Nanobody design against the Clostridium immunity protein CdiI

The target is the ribonuclease toxin immunity protein CdiI from Clostridium: MYQNQEFIDMMEKNYLDKGQVINVLNIYVYGSKFLQHLDKFINKEGEREQFYGVVYSEDFEKDDDGYFGENKILFYAGDYDDIIDYEDLYLYLYFTCEFYIEKHEDEKEIVQEKLLLIEEAYGIE

Starting nanobody, with both chains numbered sequentially: QVQLQESGGGLVQAGGSLRLSCAASGSGRLIIRTGWYRQAPGKQRELLASIRFPDRISYADSVKDRFTISRDNAKNTVYLQINSLKPEDTAVYYCNSIFRDSGGERYDYWGQGTQVTVSS

All structures and outcomes here are model predictions, untested by experiment.

The first step changes the binder with Arg29→His, Arg100→Met and Asp101→Asn. Arg29 and Asp101 graze target Tyr15, while Arg100, in CDR3, hydrogen-bonds to that residue's backbone, salt-bridges Asp88 and rests on Leu91. Predicted affinity is sharply down. No reliable pose emerges, possibly because methionine cannot replace arginine's polar contacts. The starting sequence remains the working design.

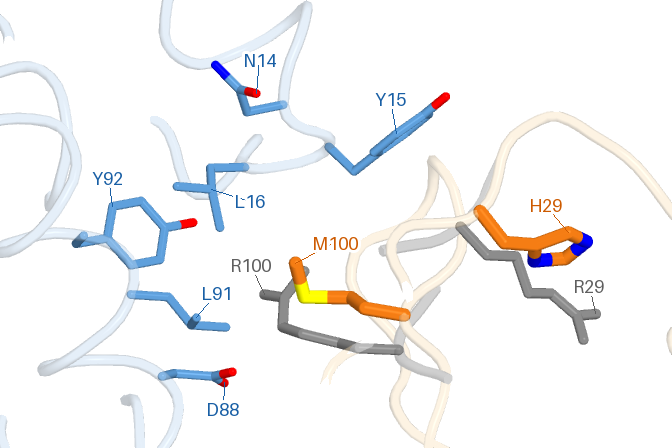
Arg100→Met and Arg29→His near target Tyr15, Asp88 and Leu91, with old side chains gray, new ones orange and target residues blue. Dashes in these pictures mark polar contacts in a single prediction; a bond that most other predictions lack is treated as absent in the text.

Next come Arg52→His and Ser102→Thr. Arg52, in CDR2, salt-bridges target Glu119, lies against Ile124 and Glu125, and hydrogen-bonds to the Glu125 backbone. Ser102 touches Tyr15. The pair is predicted to hurt binding and is dropped. Thr102 adds contact with Asp17, but His52 holds only Glu125, probably being too short and too weakly charged to pair with Glu119.

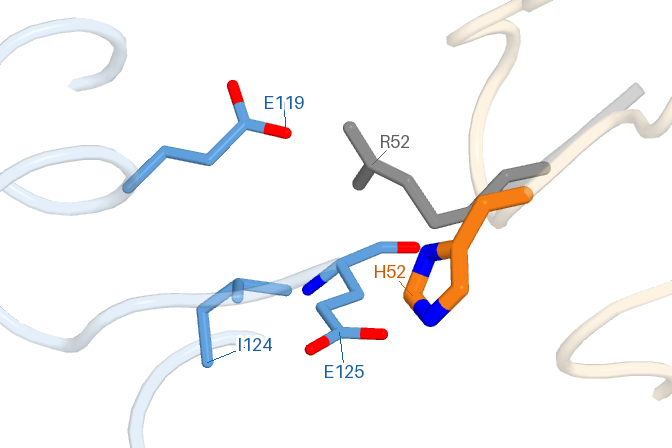
Arg52→His with target Glu119, Ile124 and Glu125.

Arg100→Trp, Ser102→Tyr and Gly104→Asp alter CDR3 where it meets target Tyr15, Asp88 and Leu91; Gly104 only brushes Asp88. The binder appears in the model to bind far less tightly, so the changes are discarded. The pose is uncertain, but trading a positive charge for a negative one near Asp88 plausibly contributes.

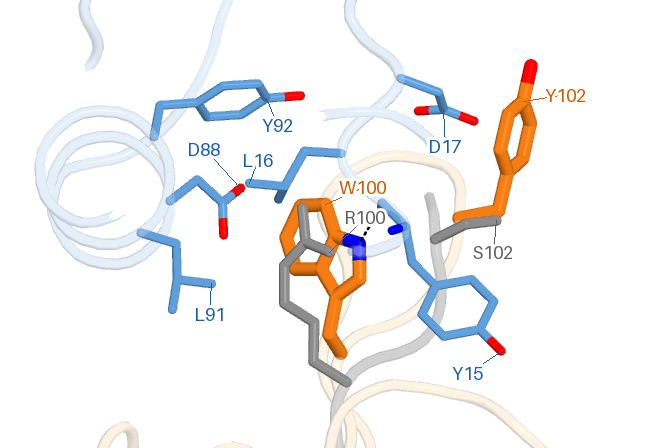
Arg100→Trp and Ser102→Tyr near target Tyr15, Asp17 and Asp88.

The next step combines Ile32→Leu, Ile98→Arg and Arg106→Lys. Ile32, in CDR1, sits on target Leu91, Ile98 has no lasting contact, and Arg106 salt-bridges Asp85, Glu87 and Asp88. With these changes, predicted binding is better, and this becomes the working design. Arg98 takes over the Glu87 salt bridge, Lys106 keeps both aspartates, and Leu32 touches Glu87 and Leu91. Elsewhere, binder Arg33 gains a hydrogen bond to the Glu125 backbone. An extra positive side chain probably suits the acidic cluster, though its effect is not isolated.

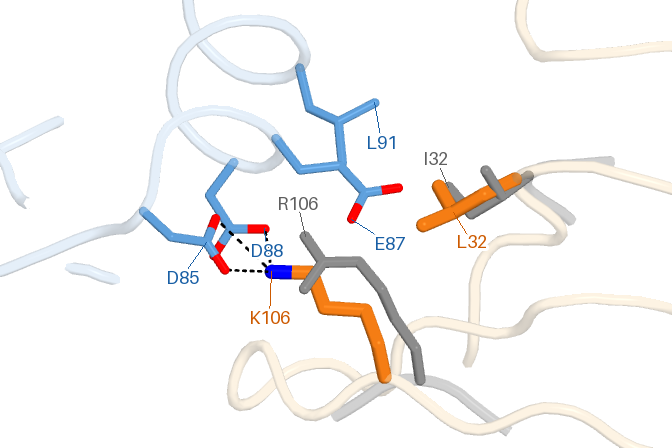
Arg106→Lys and Ile32→Leu with target Asp85, Glu87, Asp88 and Leu91.

Leu30→Thr and Phe53→Ile follow. Leu30 now leans on target Tyr15, and Phe53 nestles among Tyr90, Leu91, Tyr94 and Phe95. The variant is expected to lose much of its affinity and is set aside. The model cannot place it confidently; smaller side chains may cover these hydrophobic surfaces poorly.

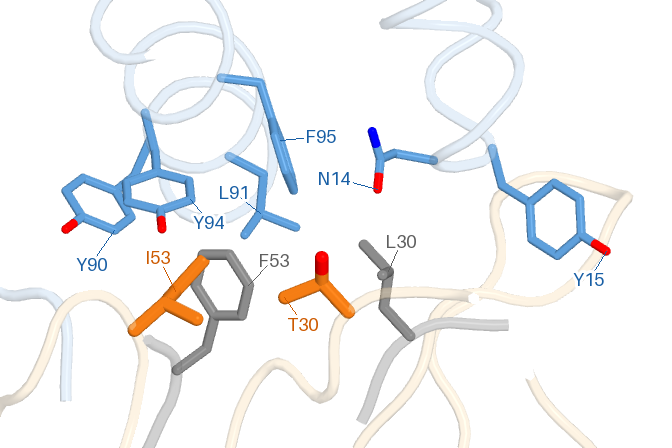
Phe53→Ile and Leu30→Thr near target Tyr15, Leu91, Tyr94 and Phe95.

Arg29→Phe and Phe99→Ile replace a residue that skims target Tyr15 and one with no persistent contact. Predicted affinity is up, and both changes are kept. Phe29 still only skims Tyr15 and Ile99 makes no stable contact, so the contacts do not explain the gain.

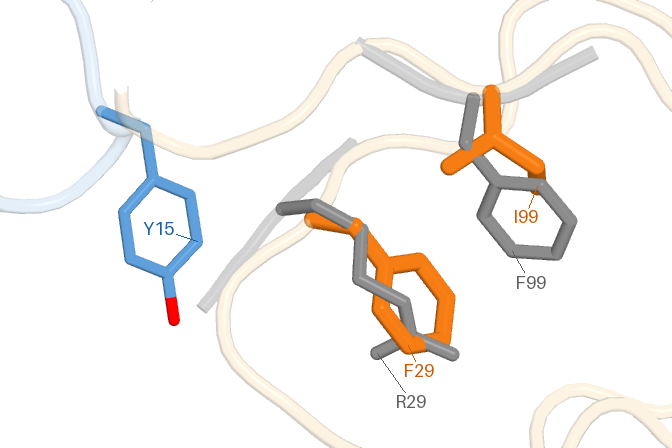
Arg29→Phe and Phe99→Ile with target Tyr15.

Arg52→Thr, Phe53→Met and Lys106→Tyr act on the Glu119 salt bridge, the target's aromatic patch and the salt bridges to Asp85 and Asp88, respectively. The changes are predicted to hurt binding badly and are dropped. Thr52 loses hold of the target, and Met53 retains only Tyr94. Tyr106 hydrogen-bonds to Asp88 and the Glu87 backbone, which probably cannot make up for the lost charge pairing and packing.

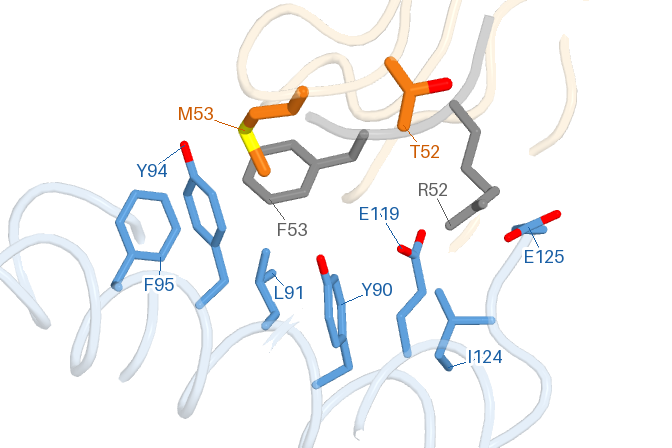
Phe53→Met and Arg52→Thr with target Tyr94, Phe95, Glu119 and Glu125.

The next changes are Arg33→Tyr, Arg52→Ile and Ser102→Leu. Arg33 bonds to the target's Glu125 backbone, Arg52 pairs with Glu119, and Ser102 touches Tyr15. Modelled binding is much less tight, and the working design stands. Leu102 still meets Tyr15, but Tyr33 disengages and Ile52 touches only Glu125. The target's acidic C-terminal region seems to prefer positive partners.

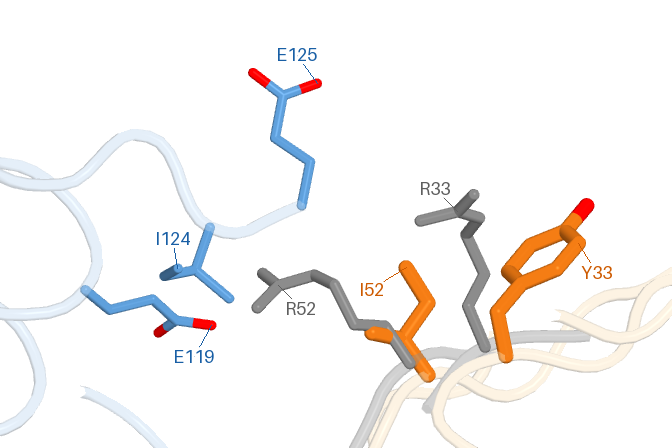
Arg52→Ile and Arg33→Tyr with target Glu119, Ile124 and Glu125.

Arg33→Lys, Asp101→Phe and Asp108→Ser come next. Of the old residues, only Arg33 has a steady contact, with the backbone of target Glu125. Binding is predicted to be better, and all three enter the working design. Lys33 keeps the hydrogen bond and also lies against Glu125, while binder Ser102 shifts from Tyr15 to a hydrogen bond with Asp17. Phe101 and Ser108 form no lasting contacts, but removing the aspartates may ease repulsion from this acidic target.

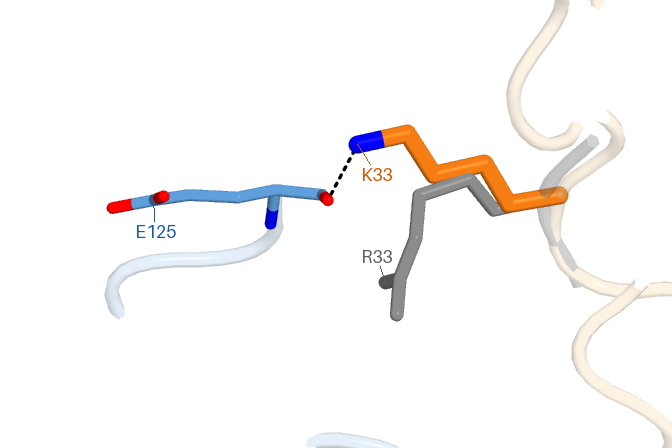
Arg33→Lys with target Glu125.

The following step makes Leu30→Asn, Phe53→Leu and Gly103→Leu. Leu30 rests on target Tyr15, Phe53 on Leu91, Tyr94 and Phe95, and Gly103 lightly touches Tyr15, Asp17 and Lys18. The variant is expected to lose affinity heavily and is not kept. Asn30 finds Leu91 and the Asn14 backbone, and Leu103 grazes Asp17. Leu53 bonds to Tyr90 through its backbone but packs only against Tyr94, suggesting that leucine cannot span the patch as phenylalanine does.

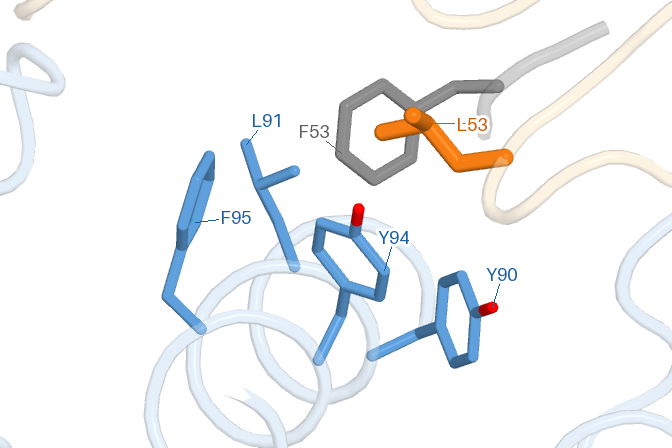
Phe53→Leu with target Tyr90, Leu91, Tyr94 and Phe95.

Gly28→Asp, Leu32→Ile and Gly103→Leu change a glycine grazing target Tyr15, the leucine on Leu91 and the glycine near Asp17. Predicted affinity is far down, so none is retained. Asp28 now meets Tyr15, Ile32 keeps Leu91, and Leu103 only brushes Asp17. As in the other Leu103 variant, binder Ser102 loses its Asp17 hydrogen bond. Added negative charge or lost glycine flexibility may matter, but the contacts leave so large a drop unexplained.

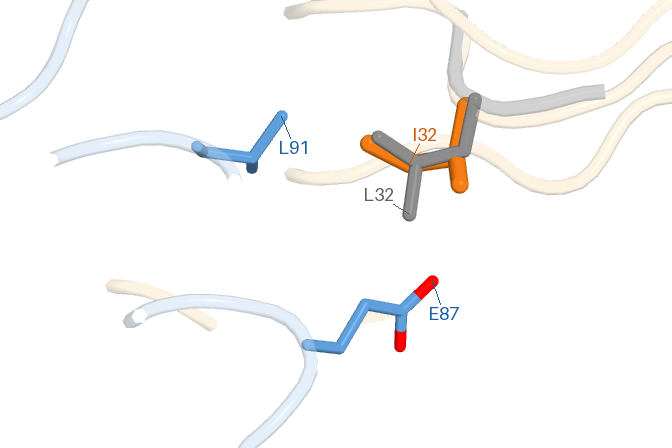
Leu32→Ile with target Glu87 and Leu91.

Arg52→Met, Arg100→Tyr and Gly103→Glu replace the partners of target Glu119 and Asp88 and the glycine beside Asp17. The changes are predicted to harm binding severely and are discarded. Met52 keeps Ile124 and Glu125, and Tyr100 lies on Leu16 and Leu91, but both salt bridges vanish. Glu103 makes a backbone hydrogen bond with Asp17 while bringing like charges together. Packing apparently does not compensate for a poorer charge match.

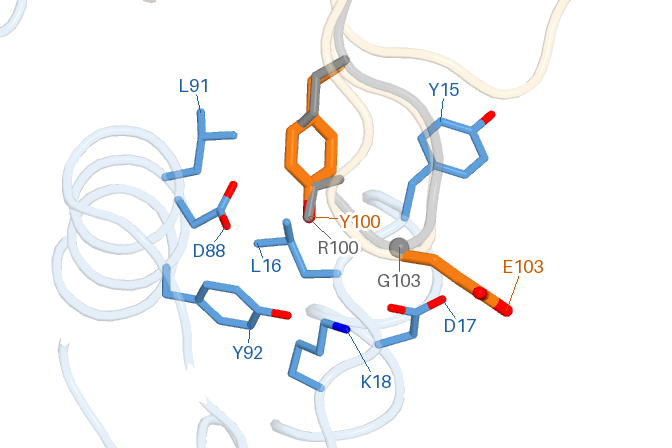
Arg100→Tyr and Gly103→Glu near target Leu16, Asp17, Asp88 and Leu91.

Next are Pro54→Phe and Gly104→Leu. Pro54 sits against target Tyr90 and Tyr94, and Gly104 just reaches Asp88. The binder appears to bind far less tightly in the prediction, and the pair is dropped. No dependable pose is found; replacing proline and glycine may disturb the shapes of CDR2 and CDR3.

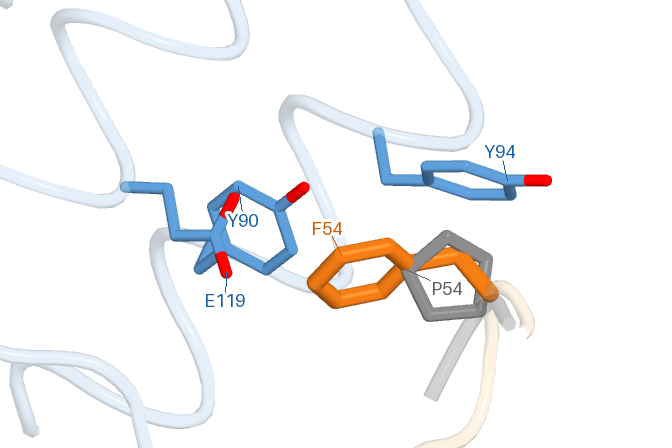
Pro54→Phe near target Tyr90, Tyr94 and Glu119.

Lys33→Arg, Arg98→Lys and Arg100→Leu change the residues holding target Glu125, Glu87, and Asp88 with the Tyr15 backbone, respectively. Predicted binding is poorer, leaving the working design unchanged. Arg33 keeps the backbone hydrogen bond and Lys98 the salt bridge, whereas Leu100 makes only glancing contacts. Losing Arg100's polar interactions is the likeliest cause.

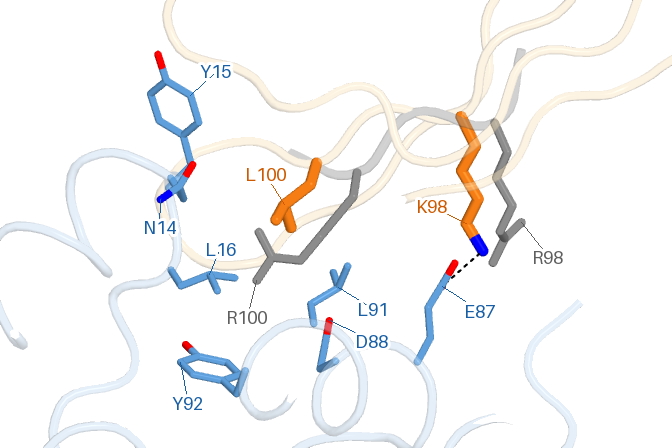
Arg100→Leu and Arg98→Lys with target Tyr15, Glu87, Asp88 and Leu91.

Phe53→His, Arg56→Leu and Ser102→Thr follow. Phe53 covers the target's hydrophobic patch, Arg56 salt-bridges Glu119, and Ser102 hydrogen-bonds to Asp17. The variant is expected to lose a great deal of affinity and is set aside. His53 keeps Leu91, Tyr94 and Phe95, but Leu56 hardly reaches Glu119 and Thr102 touches Asp17 without bonding. The lost polar contacts and a more polar ring at 53 could all contribute.

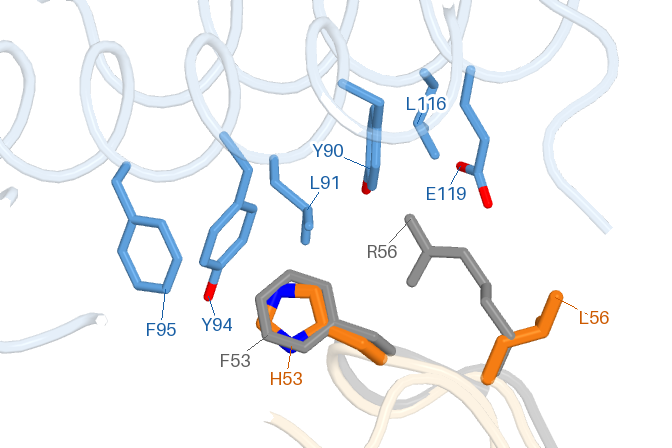
Phe53→His and Arg56→Leu with target Leu91, Tyr94, Phe95 and Glu119.

Pro54→Phe is now paired with Ser102→Ala, changing the contacts with target Tyr90 and Tyr94 and with Asp17. Predicted affinity is steeply down, and neither change is kept. Phe54 still meets both tyrosines, Ala102 rests on Tyr15 instead of bonding to Asp17, and binder Arg52 leaves Ile124. Since both Phe54 variants fare badly, proline may help shape CDR2.

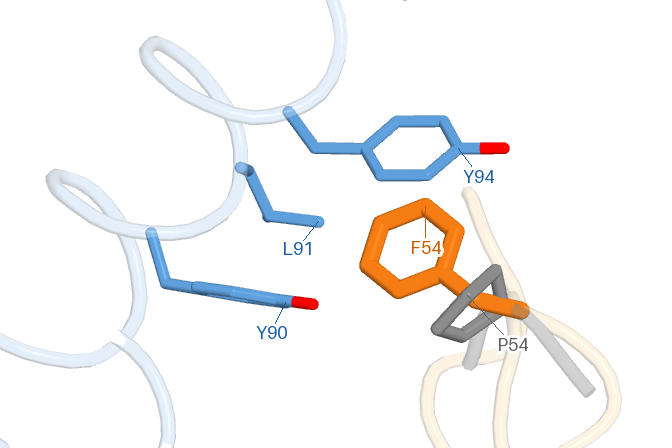
Pro54→Phe with target Tyr90, Leu91 and Tyr94.

Leu30→Ala, Phe53→His and Arg56→Glu alter the partners of target Tyr15, the hydrophobic patch and Glu119. The changes are predicted to hurt binding greatly and are dropped. The model gives no trustworthy pose; Glu56 would probably repel Glu119, and alanine offers Tyr15 little surface.

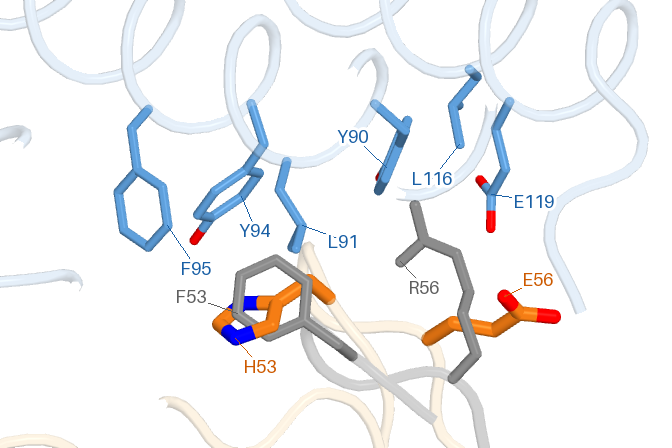
Phe53→His and Arg56→Glu near target Tyr94, Phe95 and Glu119.

The best design carries Arg29→Phe, Ile32→Leu, Arg33→Lys, Ile98→Arg, Phe99→Ile, Asp101→Phe, Arg106→Lys and Asp108→Ser. It is predicted to bind far better than the start, with a confidently modelled interface: QVQLQESGGGLVQAGGSLRLSCAASGSGFLILKTGWYRQAPGKQRELLASIRFPDRISYADSVKDRFTISRDNAKNTVYLQINSLKPEDTAVYYCNSRIRFSGGEKYSYWGQGTQVTVSS

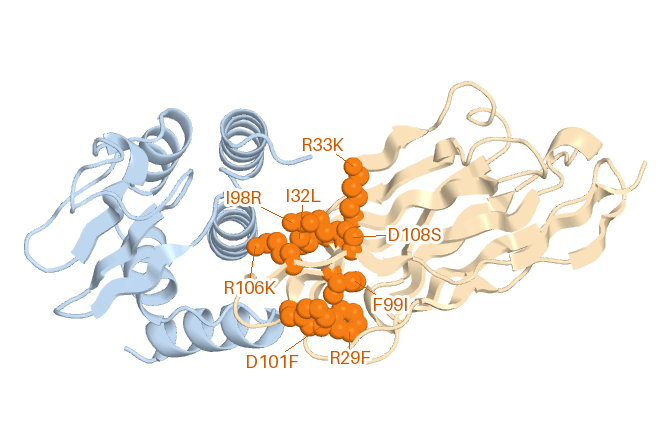
The whole final complex, with the target pale blue, the binder pale orange and side chains that differ from the start as orange spheres.

The predictions favor a binder that combines hydrophobic packing with long, positive side chains. Binder Phe53 and Pro54 cover the target's helical patch of Tyr90, Leu91, Tyr94 and Phe95, supported by Leu32 on Leu91 and Leu30 on Tyr15. For the acidic residues, the favored partners are Arg52 and Arg56 at Glu119, Lys33 at Glu125, Arg98 at Glu87, Arg100 at Asp88 and the Tyr15 backbone, and Lys106 at Asp85 and Asp88. A small hydroxyl side chain at binder position 102 suits target Asp17.

The predictions disfavor neutralizing those positive residues, adding acidic ones, shrinking Leu30, or replacing Phe53, Pro54 or the glycines at 103 and 104. Because every step combines changes, the evidence is strongest where different substitutions repeatedly accompany a loss, as at binder positions 52, 53 and 100.